User: The target is cysteine dioxygenase from Betaproteobacteria, an enzyme that oxidises cysteine; the sequence may be one domain of it. The binder is a nanobody, and I number both chains sequentially as shown.

Target sequence: MREPTPELVARRRELVEATMTRVRAIEKQHGPTREALEAIKNELLALARERDVFLTTEFKPAKRGTFKDFVAYRLNEEDGTGRAMYLSLALPGKSSPPHNHKNWAVLVGLVGAEENRLYEVDESGSFRQRDAIMVGQGVGVALMGDDIHSIHVQGVGDEPVWQLRFYERPLEDQVDREQFDPGTGKREMFPPNPNVKPS

Starting nanobody: EVQLVESGGGLVQAGGSLRLSCAASGSTFRVYRSRWYRQAPGKQRELVASISNKGKTVYVDSVKGRFTISRDNAENTLYLQMNSLKPEDTAVYYCWDLRRDSEQGFYWGQGTQVTVSS

This is the structural model for those sequences.
């Protein structure tokens, strides 16, 4: 793990903002379709290949047992559009309930692995897993606003799993996202994790 | 624990002005960034304005030129001056703080209602 230099930090910011520009262009031209989200995922995967600008001592995991073992660091400058990119660290053993975001999202792996389970609700309200994707280096998942997933962070000990995350709206804005009871399909509010920090 | 309390909301005629305040209590942690959000019935909560600890401001297009965000760090208070109000500005307004060194990164206020009549 390297110490940041002003040059490395400047390079990271340049890469992040270039990716923001390309993502906004894709969305503007094609709208937020599943095909567009796959293209956006490919842009994030390309950014994630620049691992050295992200894997620095600037970014520390949450202390185990706090904030559900999760932290997200905001990477891009605010510009009024709401589009937000984060570098997240999560500890092995963390999981979430099945939930949506009420906006589109793209997650790509940087270090370690996170199983993303994908769900659907049938006409009877029965809730079922329909797929799983192991998000890791070179792999991501794109989610439409009503898509339902849960996360299951892999690994042993306290070695954090690192991801780039891109949201249509900042994580902190997602106060209306929902979680789902697997037995009943019942929805309830799923407030965002408050452990969000500047980079 | 940080508590954020909004005040200054109310009923105002179109074209009028209101000044919202958000007082923070319960913590001495320095604010890194503050924001105002609003939520109209049936809509998602949306950003209105943001101000950094260095004073840089960001506004959504629909309020640029009409609203001004400011912060008094000595009084630990965030403000939103709202001029030339329109019926479309009717919403519950929420303040939000990001604190650099607290265990919990960000905090929400409980909201204050703004109603702009035509």
């Amino acid at each position: 793990m390297r110490e940041p230099t002003p040059e490395l930090v400047a390079r990271r910011r340049e890469l992040v903002e270039a990716t923001m520009t390309r993502v906004r262009a894709i969305e503007k031209q094609h709208g937020p379709t599943r095909e567009a989200l796959e293209a956006i995922k490919n842009e994030l995967l390309a950014l994630a290949r620049e691992r050295d600008v992200f894997l620095t001592t600037e970014f520390k995991p949450a202390k185990r047992g706090t904030f559900k073992d999760f932290v997200a660091y905001r990477l891009n400058e605010e510009d009024g559009t709401g589009r937000a990119m984060y570098l997240s660290l999560a500890l092995p053993g963390k999981s979430s309930p099945p939930h949506n975001h009420k906006n589109w999202a793209v997650l790509v792996g940087l270090v370690g692995a996170e199983e993303n389970r994908l769900y659907e609700v049938d006409e009877s309200g029965s809730f079922r897993q329909r797929d799983a994707i192991m998000v890791g280096q070179g792999v991501g998942v794109a989610l439409m606003g009503d898509d339902i997933h849960s996360i299951h962070v892999q690994g042993v000990g306290d070695e954090p799993v690192w991801q780039l995350r891109f949201y249509e709206r900042p994580l902190e804005d997602q106060v209306d996202r929902e979680q789902f009871d697997p037995g009943t399909g019942k929805r309830e509010m799923f407030p965002p994790n408050p452990n969000v920090k500047p980079s | 624990e940080v508590q954020l309390v909004e005040s200054g909301g109310g009923l105002v005629q179109a074209g009028g002005s209101l000044r919202l305040s958000c007082a923070a209590s319960g913590s001495t942690f320095r604010v890194y960034r503050s924001r105002w959000y609003r939520q109209a019935p049936g809509k998602q909560r949306e950003l209105v304005a943001s101000i950094s600890n260095k004073g840089k401001t960001v506004y959504v297009d629909s309020v640029k030129g009409r609203f001004t965000i400011s912060r008094d760090n000595a009084e630990n208070t965030l403000y939103l001056q709202m001029n030339s109000l329109k019926p479309e500005d009717t919403a519950v307004y929420y303040c939000w703080d990001l604190r650099r060194d607290s265990e919990q990164g960000f905090y929400w206020g409980q909201g204050t209602q703004v109603t702009v009549s035509s």

What does the site look like, and how does the starting design meet it?

Advisor: The site is mostly loops on the target: a stretch around Glu77 to Gly80, and a tail from Pro192 to Ser199 that is rich in proline. Helix residues Glu172 and Asp173 and the strand residue Arg74 lie alongside. The nanobody's Arg33 and Arg35, both in CDR1, form salt bridges with the target's Glu78, and Arg35 also reaches Glu172. Ser50 in CDR2 hydrogen-bonds to Glu78. In CDR3, Phe106 sits among Glu172, Asn193, Pro194 and Val196, and pairs backbone to backbone with Pro194. Framework residue Gln44 hydrogen-bonds to Arg169, Asp176 and the backbone of Lys102. All of this is computed, not measured: a model predicts the structures and judges the binding changes from the predicted interfaces.

User: Take the starting design as the template. Would swapping it for the mutant with arginine in place of Gln104 and valine in place of Phe106, both in CDR3, improve our hit against the target?

Advisor: No, it is predicted to be a large setback, so the template stays. In the template, Gln104 rests on the target's Phe67 and Pro194, while Phe106 fills the pocket described above. The model finds no reliable placement for either new side chain. Valine is smaller and has no aromatic ring, which may leave that pocket underfilled, but the pair can't be separated.

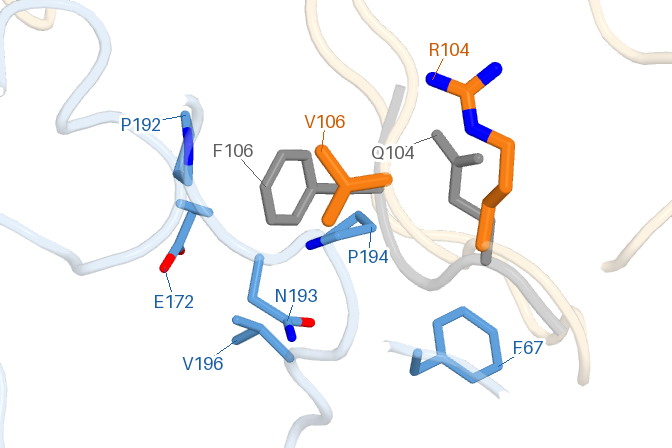
Arginine in place of Gln104 and valine in place of Phe106, with the old side chains in gray, the new ones in orange, and target residues Phe67, Glu172, Pro192, Asn193, Pro194 and Val196 in blue. Each close-up shows one of several predicted models, with close polar atoms joined by dashes; only those that persist from model to model count as bonds in the text.

User: Next is a mutant with isoleucine in place of Leu98 and tyrosine in place of Arg99, also in CDR3. Does it stick better to the target?

Advisor: Yes, binding is predicted to improve, and this mutant becomes the template. Leu98 only grazes the target's Val196 and Pro198, and Arg99 has no lasting contact. Ile98 settles against Lys197 and Pro198, and Tyr99 touches the same two lightly. Nearby, the binder's Arg100 gains contact with Pro198 and Ser199, and the backbone of Ser102 bonds to Lys197. Removing a positive charge near the target's Lys197 may help, though the edits arrive together.

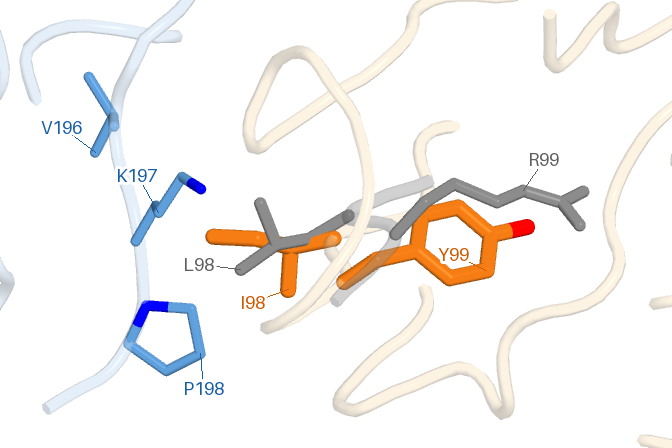
Isoleucine in place of Leu98 and tyrosine in place of Arg99, near target residues Val196, Lys197 and Pro198.

User: I'm tempted to drop the mutant with phenylalanine in place of Tyr32 in CDR1 and valine in place of Gly105 in CDR3. Would that mean missing a better binder?

Advisor: No, drop it; predicted binding declines, and the template is unchanged. Phe32 still rests on the target's Pro198, as Tyr32 does. Val105 gains contact with Phe67 and Pro194 but gives up glycine's backbone pairing with Pro194. Ile98 and Arg100 also lose contacts along the tail. The lost backbone bond is a plausible cause, but the pair leaves that unproven.

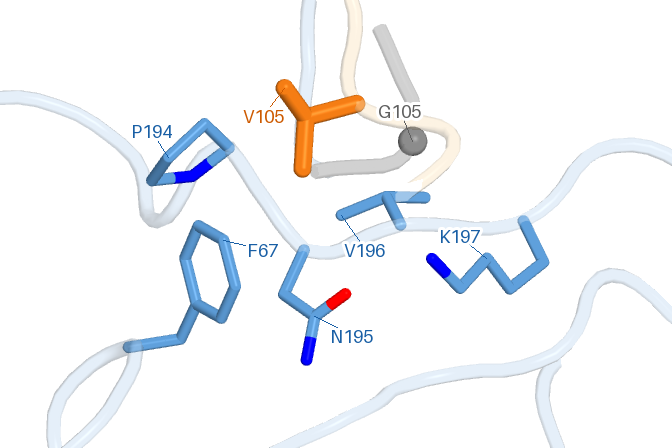
Valine in place of Gly105, near target residues Phe67, Pro194, Asn195, Val196 and Lys197.

User: Would the mutant with glutamine in place of Ser50 in CDR2 and valine in place of Glu103 in CDR3 be an improvement on the template?

Advisor: No, the model expects a severe setback, and the template holds. Ser50 hydrogen-bonds to the target's Glu78, and Glu103 lies against Phe67. Neither replacement gets a placement worth trusting. Glutamine is still polar but longer than serine, so space near Glu78 may be short. Which edit does the damage is open.

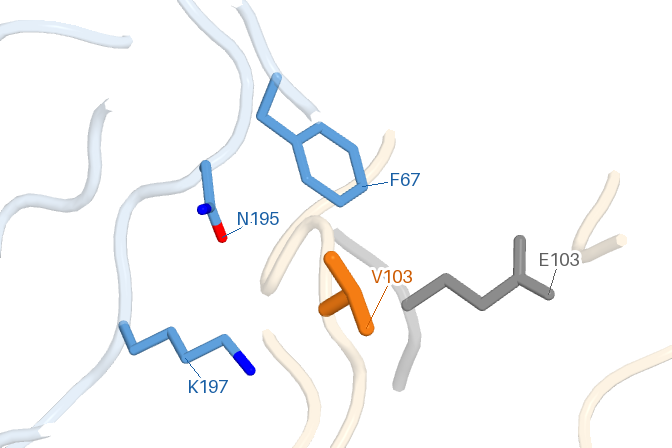
Valine in place of Glu103, laid onto the earlier design's pose, near target residues Phe67, Asn195 and Lys197.

User: Phenylalanine in place of Tyr32 comes up again, now with tyrosine in place of Ile98. Does this mutant bind the target better?

Advisor: Yes, the prediction is better binding, and both edits carry forward into the template. Phe32 now rests on the target's Ser199, and Tyr98 covers Lys197 and Pro198 as Ile98 does. Arg33 gains a hydrogen bond to the backbone of Ser199, and Val58 in CDR2 leans on Glu78 and Asp79. In exchange, Arg100 and Ser102 lose their bonds to the tail. An aromatic ring at 98 may suit the lysine and proline surface, but the gain belongs to the pair.

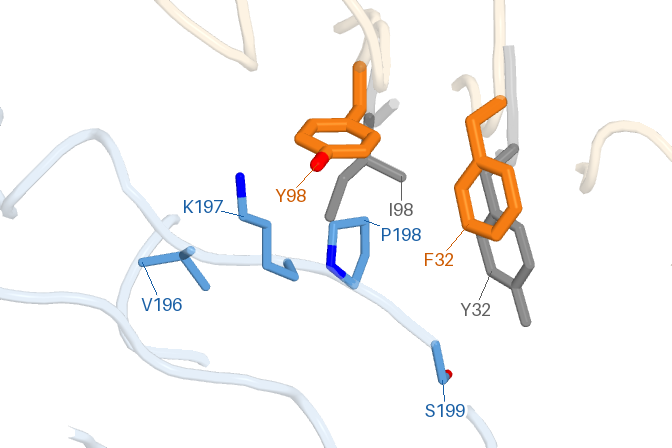
Phenylalanine in place of Tyr32 and tyrosine in place of Ile98, near target residues Val196, Lys197, Pro198 and Ser199.

User: Should I drop the mutant with leucine in place of Tyr98 and valine in place of Phe106, or would I lose a better binder?

Advisor: Drop it; binding is predicted to fall sharply, so the template stands. Leu98 keeps Pro198 but lets go of the target's Lys197. Val106 has a backbone bond with Pro194 but no longer covers Glu172. Phe32 and Arg33 also lose Ser199, and framework residue Trp108 loses Val175. Both edits trade an aromatic ring for a smaller side chain, which may explain the lost coverage, though not how much each contributes.

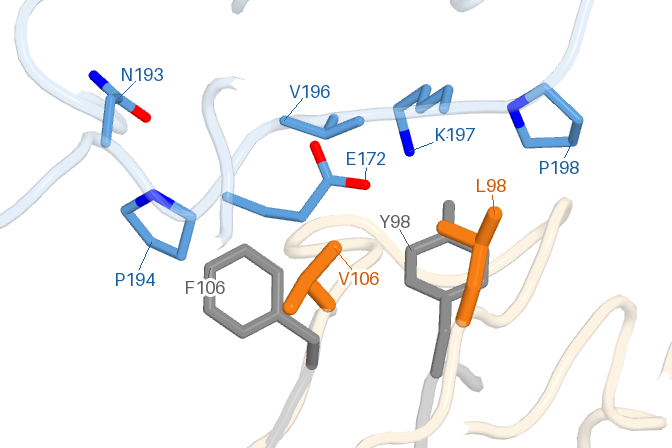
Leucine in place of Tyr98 and valine in place of Phe106, near target residues Glu172, Asn193, Pro194, Val196, Lys197 and Pro198.

User: Would swapping the template for the mutant with tyrosine in place of both Val58 and Phe106 improve our hit?

Advisor: No, it is a large predicted setback, and the template remains. The contacts don't show why. Tyr58 rests on the target's Glu78 and Asp79, just as Val58 does. Tyr106 keeps Glu172 and Pro194, adds Val196, and hydrogen-bonds to the backbone of Asn193. Contacts can be kept or even added while the predicted binding still drops.

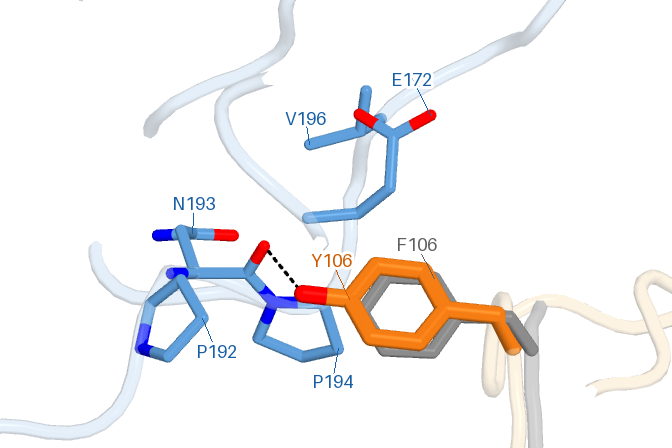
Tyrosine in place of Phe106, near target residues Glu172, Pro192, Asn193, Pro194 and Val196.

User: What about tryptophan in place of Tyr98 together with aspartate in place of Phe106: does that mutant stick better?

Advisor: No, binding is computed to be much worse, and the template is kept. Tyr98 covers the target's Lys197 and Pro198, and Phe106 covers Glu172 and Pro194. The model can't place either replacement with any certainty. Aspartate brings a negative charge close to the negative Glu172, a likely source of repulsion. Tryptophan at 98 can't be judged separately here.

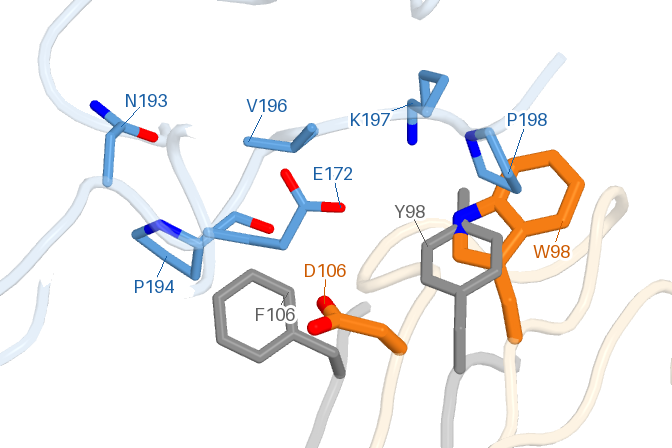
Tryptophan in place of Tyr98 and aspartate in place of Phe106, near target residues Glu172, Asn193, Pro194, Val196, Lys197 and Pro198.

User: I could leave out the mutant with proline in place of Ser50 and tyrosine in place of Phe106. Is there a better binder in it?

Advisor: No, leave it out; a steep decline is predicted, and the template doesn't change. Pro50 touches the target's Glu78 but loses serine's hydrogen bond to it, as a proline side chain has no polar group. Tyr106 again adds Val196 and a bond to the backbone of Asn193. Elsewhere, Arg33 and Val58 lose packing on Glu78, and framework residue Tyr37 loses its hydrogen bond to Asp173. The two edits' shares stay unresolved.

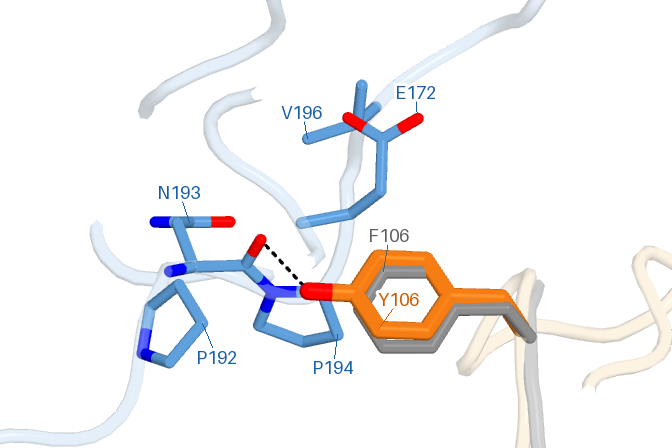
Tyrosine in place of Phe106, near target residues Glu172, Pro192, Asn193, Pro194 and Val196.

User: Now a single edit in CDR3: glutamate in place of Arg100. Would this mutant be an improvement on the template?

Advisor: Yes, an improvement is predicted, and Glu100 joins the template. Neither Arg100 nor Glu100 holds a steady contact with the target, so the benefit is not a direct one. Around it, Tyr98 gains a hydrogen bond to Lys197, Arg33 reaches Pro198, and framework residue Val60 meets Gly80. Swapping positive for negative charge may ease repulsion with the target's Lys197, but that is only a guess.

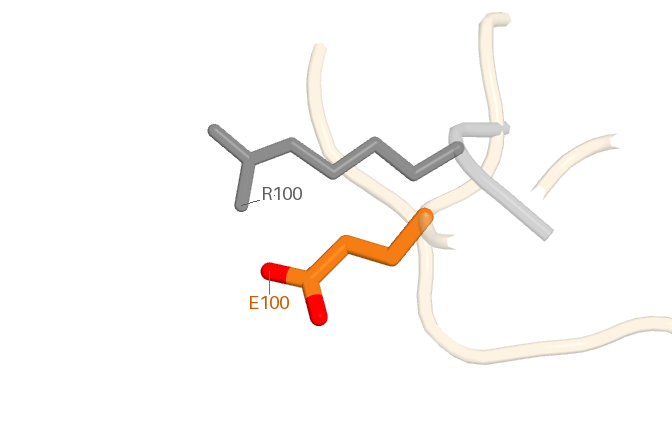
Glutamate in place of Arg100, with no target residue close enough to be drawn.

User: Does tryptophan in place of both Arg35 in CDR1 and Gln104 in CDR3 make the binder hold the target better?

Advisor: No, the prediction is far weaker binding, and the template stays. Arg35 forms salt bridges with the target's Glu78 and Glu172, despite sitting near the like-charged Arg74. Gln104 now only brushes Phe67 and Pro194. Neither tryptophan has a dependable modelled position. Tryptophan is uncharged and can't replace those salt bridges, a probable cause, though position 104 changes too.

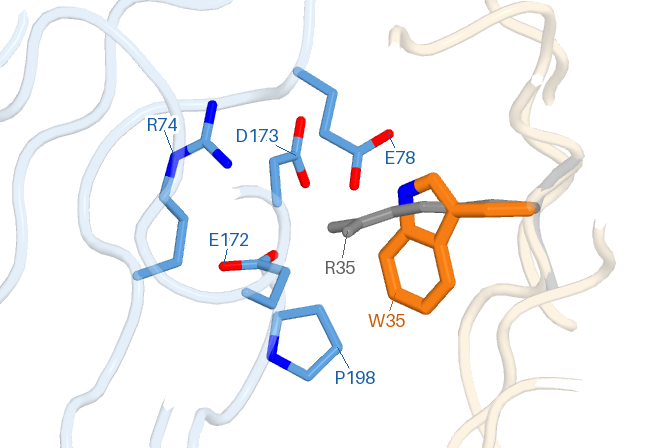
Tryptophan in place of Arg35, laid onto the earlier design's pose, near target residues Arg74, Glu78, Glu172, Asp173 and Pro198.

User: Would I miss a better binder by dropping the mutant with leucine in place of Phe32?

Advisor: No, drop it; binding is expected to decline, and the template keeps Phe32. That ring rests on the target's Pro198 and Ser199, whereas Leu32 has no steady contact at all. This is a lone edit, so the loss is its own. Leucine's smaller, non-aromatic side chain probably covers the tail less well.

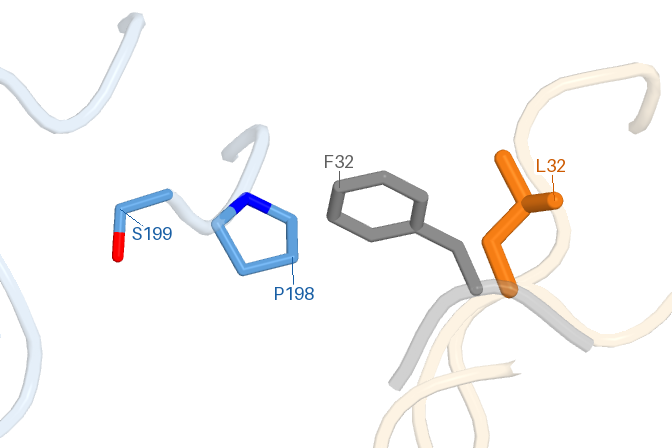
Leucine in place of Phe32, near target residues Pro198 and Ser199.

User: Would the mutant with tyrosine in place of Arg35, and nothing else, improve on the template?

Advisor: No, it is a large setback by prediction, and the template is unchanged. Arg35 is the residue bridging the target's Glu78 and Glu172, and the model gives Tyr35 no clear placement. Tyrosine is normally neutral, so the likely loss is the positive charge between two acids. Here no second edit clouds the result.

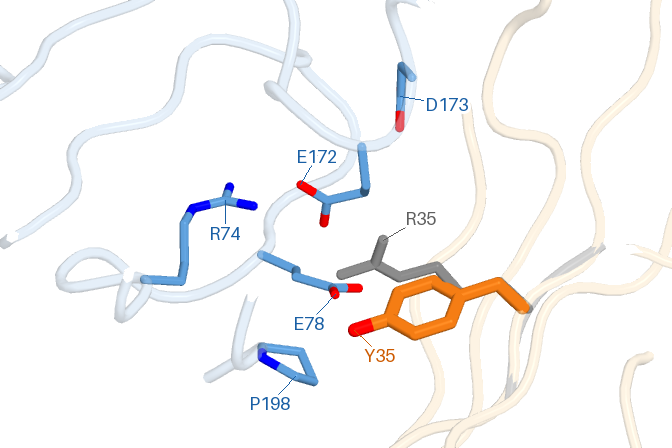
Tyrosine in place of Arg35, laid onto the earlier design's pose, near target residues Arg74, Glu78, Glu172, Asp173 and Pro198.

User: Does leucine in place of Glu103 with tryptophan in place of Phe106 make a mutant that binds better?

Advisor: No, binding is predicted to be much worse, so the template stands. Leu103 grazes the target's Phe67 just as Glu103 does. Trp106 keeps all of phenylalanine's packing and adds Pro192, but the backbone pairing with Pro194 is gone. Tryptophan's extra bulk may disturb that pairing; the shared edit at 103 keeps this tentative.

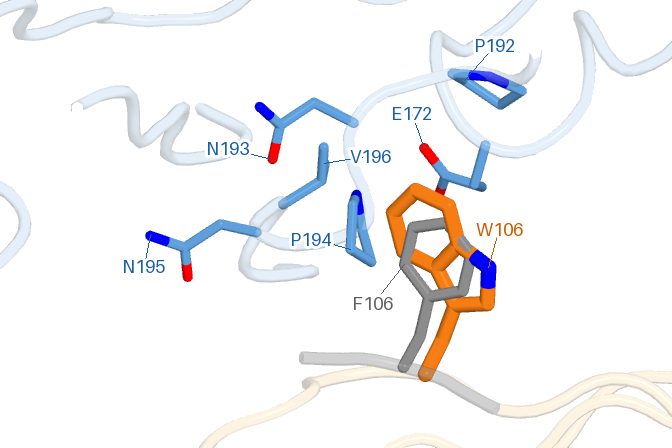
Tryptophan in place of Phe106, near target residues Glu172, Pro192, Asn193, Pro194, Asn195 and Val196.

User: I'm inclined to drop the mutant with leucine in place of Tyr98 and tyrosine in place of Phe106. Would that be a mistake?

Advisor: No, drop it; a large loss of binding is predicted, and the template holds. Leu98 gives up the hydrogen bond to the target's Lys197 and only skims Val196 and Pro198. Tyr106 keeps its packing and bonds to the backbone of Asn193, but loses the backbone pairing with Pro194. Phe32 and Arg33 also come away from the tail. Leucine can't hydrogen-bond through its side chain, which may account for part of this.

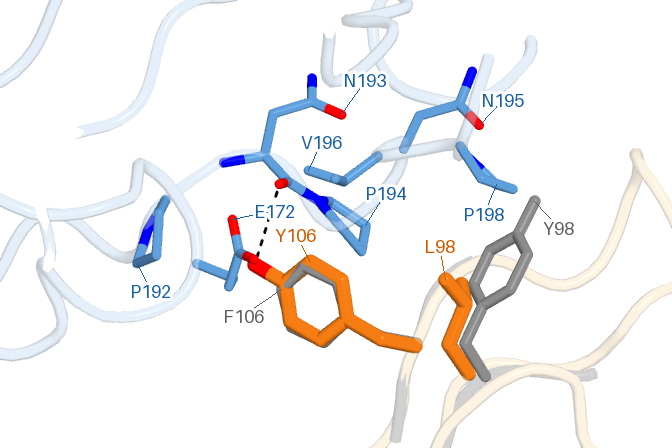
Leucine in place of Tyr98 and tyrosine in place of Phe106, near target residues Glu172, Pro192, Asn193, Pro194, Asn195, Val196 and Pro198.

User: Would the CDR2 mutant with arginine in place of Ser50 and histidine in place of Val58 be a better hit than the template?

Advisor: No, the model predicts a major setback, and the template remains. Ser50 bonds to the target's Glu78, and Val58 rests on Glu78 and Asp79. Arginine's charge might seem welcome beside those acids, yet neither new side chain is placed with confidence. Arginine is far larger than serine, so crowding is a reasonable suspicion, with the histidine's part unknown.

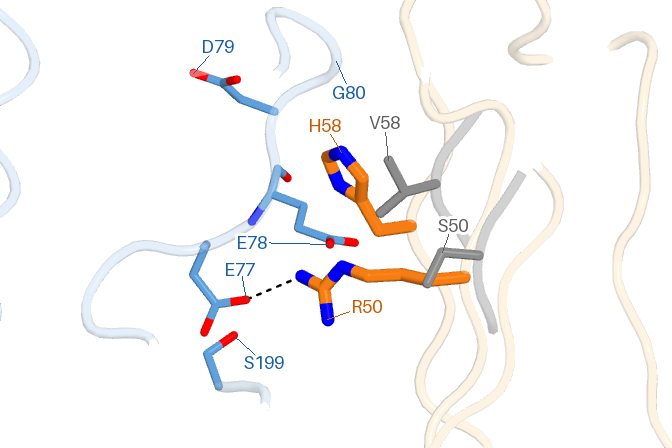
Arginine in place of Ser50 and histidine in place of Val58, near target residues Glu77, Glu78, Asp79, Gly80 and Ser199.

User: And proline in place of Phe106, on its own: does it strengthen binding?

Advisor: No, it is predicted to weaken binding greatly, and the template is kept. Phe106 touches the target's Glu172, Asn193, Pro194 and Val196 and pairs with Pro194's backbone; Pro106 merely grazes Pro194. Trp96 also loses Glu172, and Trp108 loses Val175. With no ring, proline probably can't fill the space, and this time the edit stands alone.

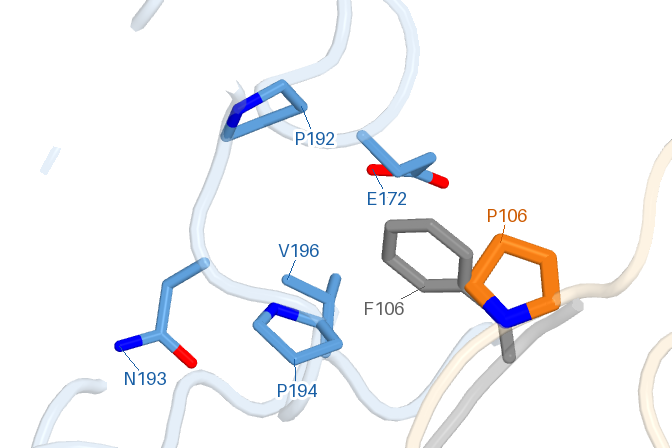
Proline in place of Phe106, near target residues Glu172, Pro192, Asn193, Pro194 and Val196.

User: Which design ends up best?

Advisor: The template carrying Phe32, Tyr98, Tyr99 and Glu100, which is predicted to bind far better than the starting design. Whether it really binds is unknown.

Best design: EVQLVESGGGLVQAGGSLRLSCAASGSTFRVFRSRWYRQAPGKQRELVASISNKGKTVYVDSVKGRFTISRDNAENTLYLQMNSLKPEDTAVYYCWDYYEDSEQGFYWGQGTQVTVSS

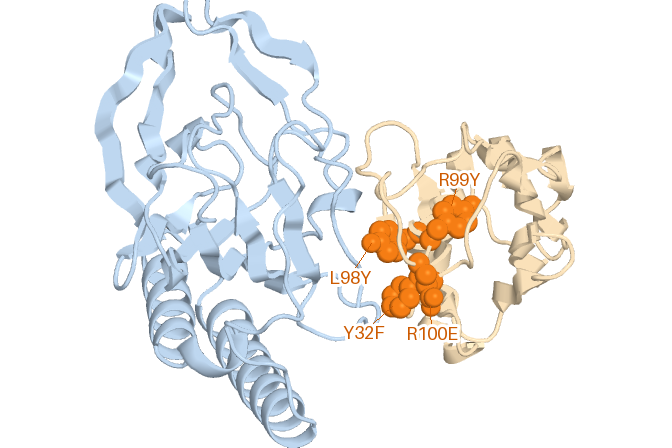
The whole final complex, with the target in pale blue, the nanobody in pale orange, and the side chains that differ from the start as orange spheres.

User: So what does this target want from a binder?

Advisor: The predictions favor phenylalanine at 106, set among Glu172, Asn193, Pro194 and Val196. Valine, tyrosine, aspartate, tryptophan and proline all fall far behind there, though only proline is tested alone. They favor arginine at 35, between the acids Glu78 and Glu172; tyrosine alone is enough to lose much of the predicted binding.

Against the tail at Lys197 to Ser199, they favor aromatic side chains: phenylalanine at 32, where leucine alone is worse, and tyrosine at 98. The case for Tyr98 is less certain, because its rivals are always tested alongside other edits. Near Lys197, they lean away from extra positive charge: glutamate at 100 helps alone, without touching the target.

Beside Glu78, keep serine at 50 and valine at 58; every replacement loses, but always in pairs. Glycine at 105 looks worth keeping for its backbone bond, with the same doubt. Avoid giving up the charge at 35 or the ring at 106, and don't trust a longer contact list by itself: tyrosine at 106 adds contacts, yet every mutant carrying it is predicted to be far worse.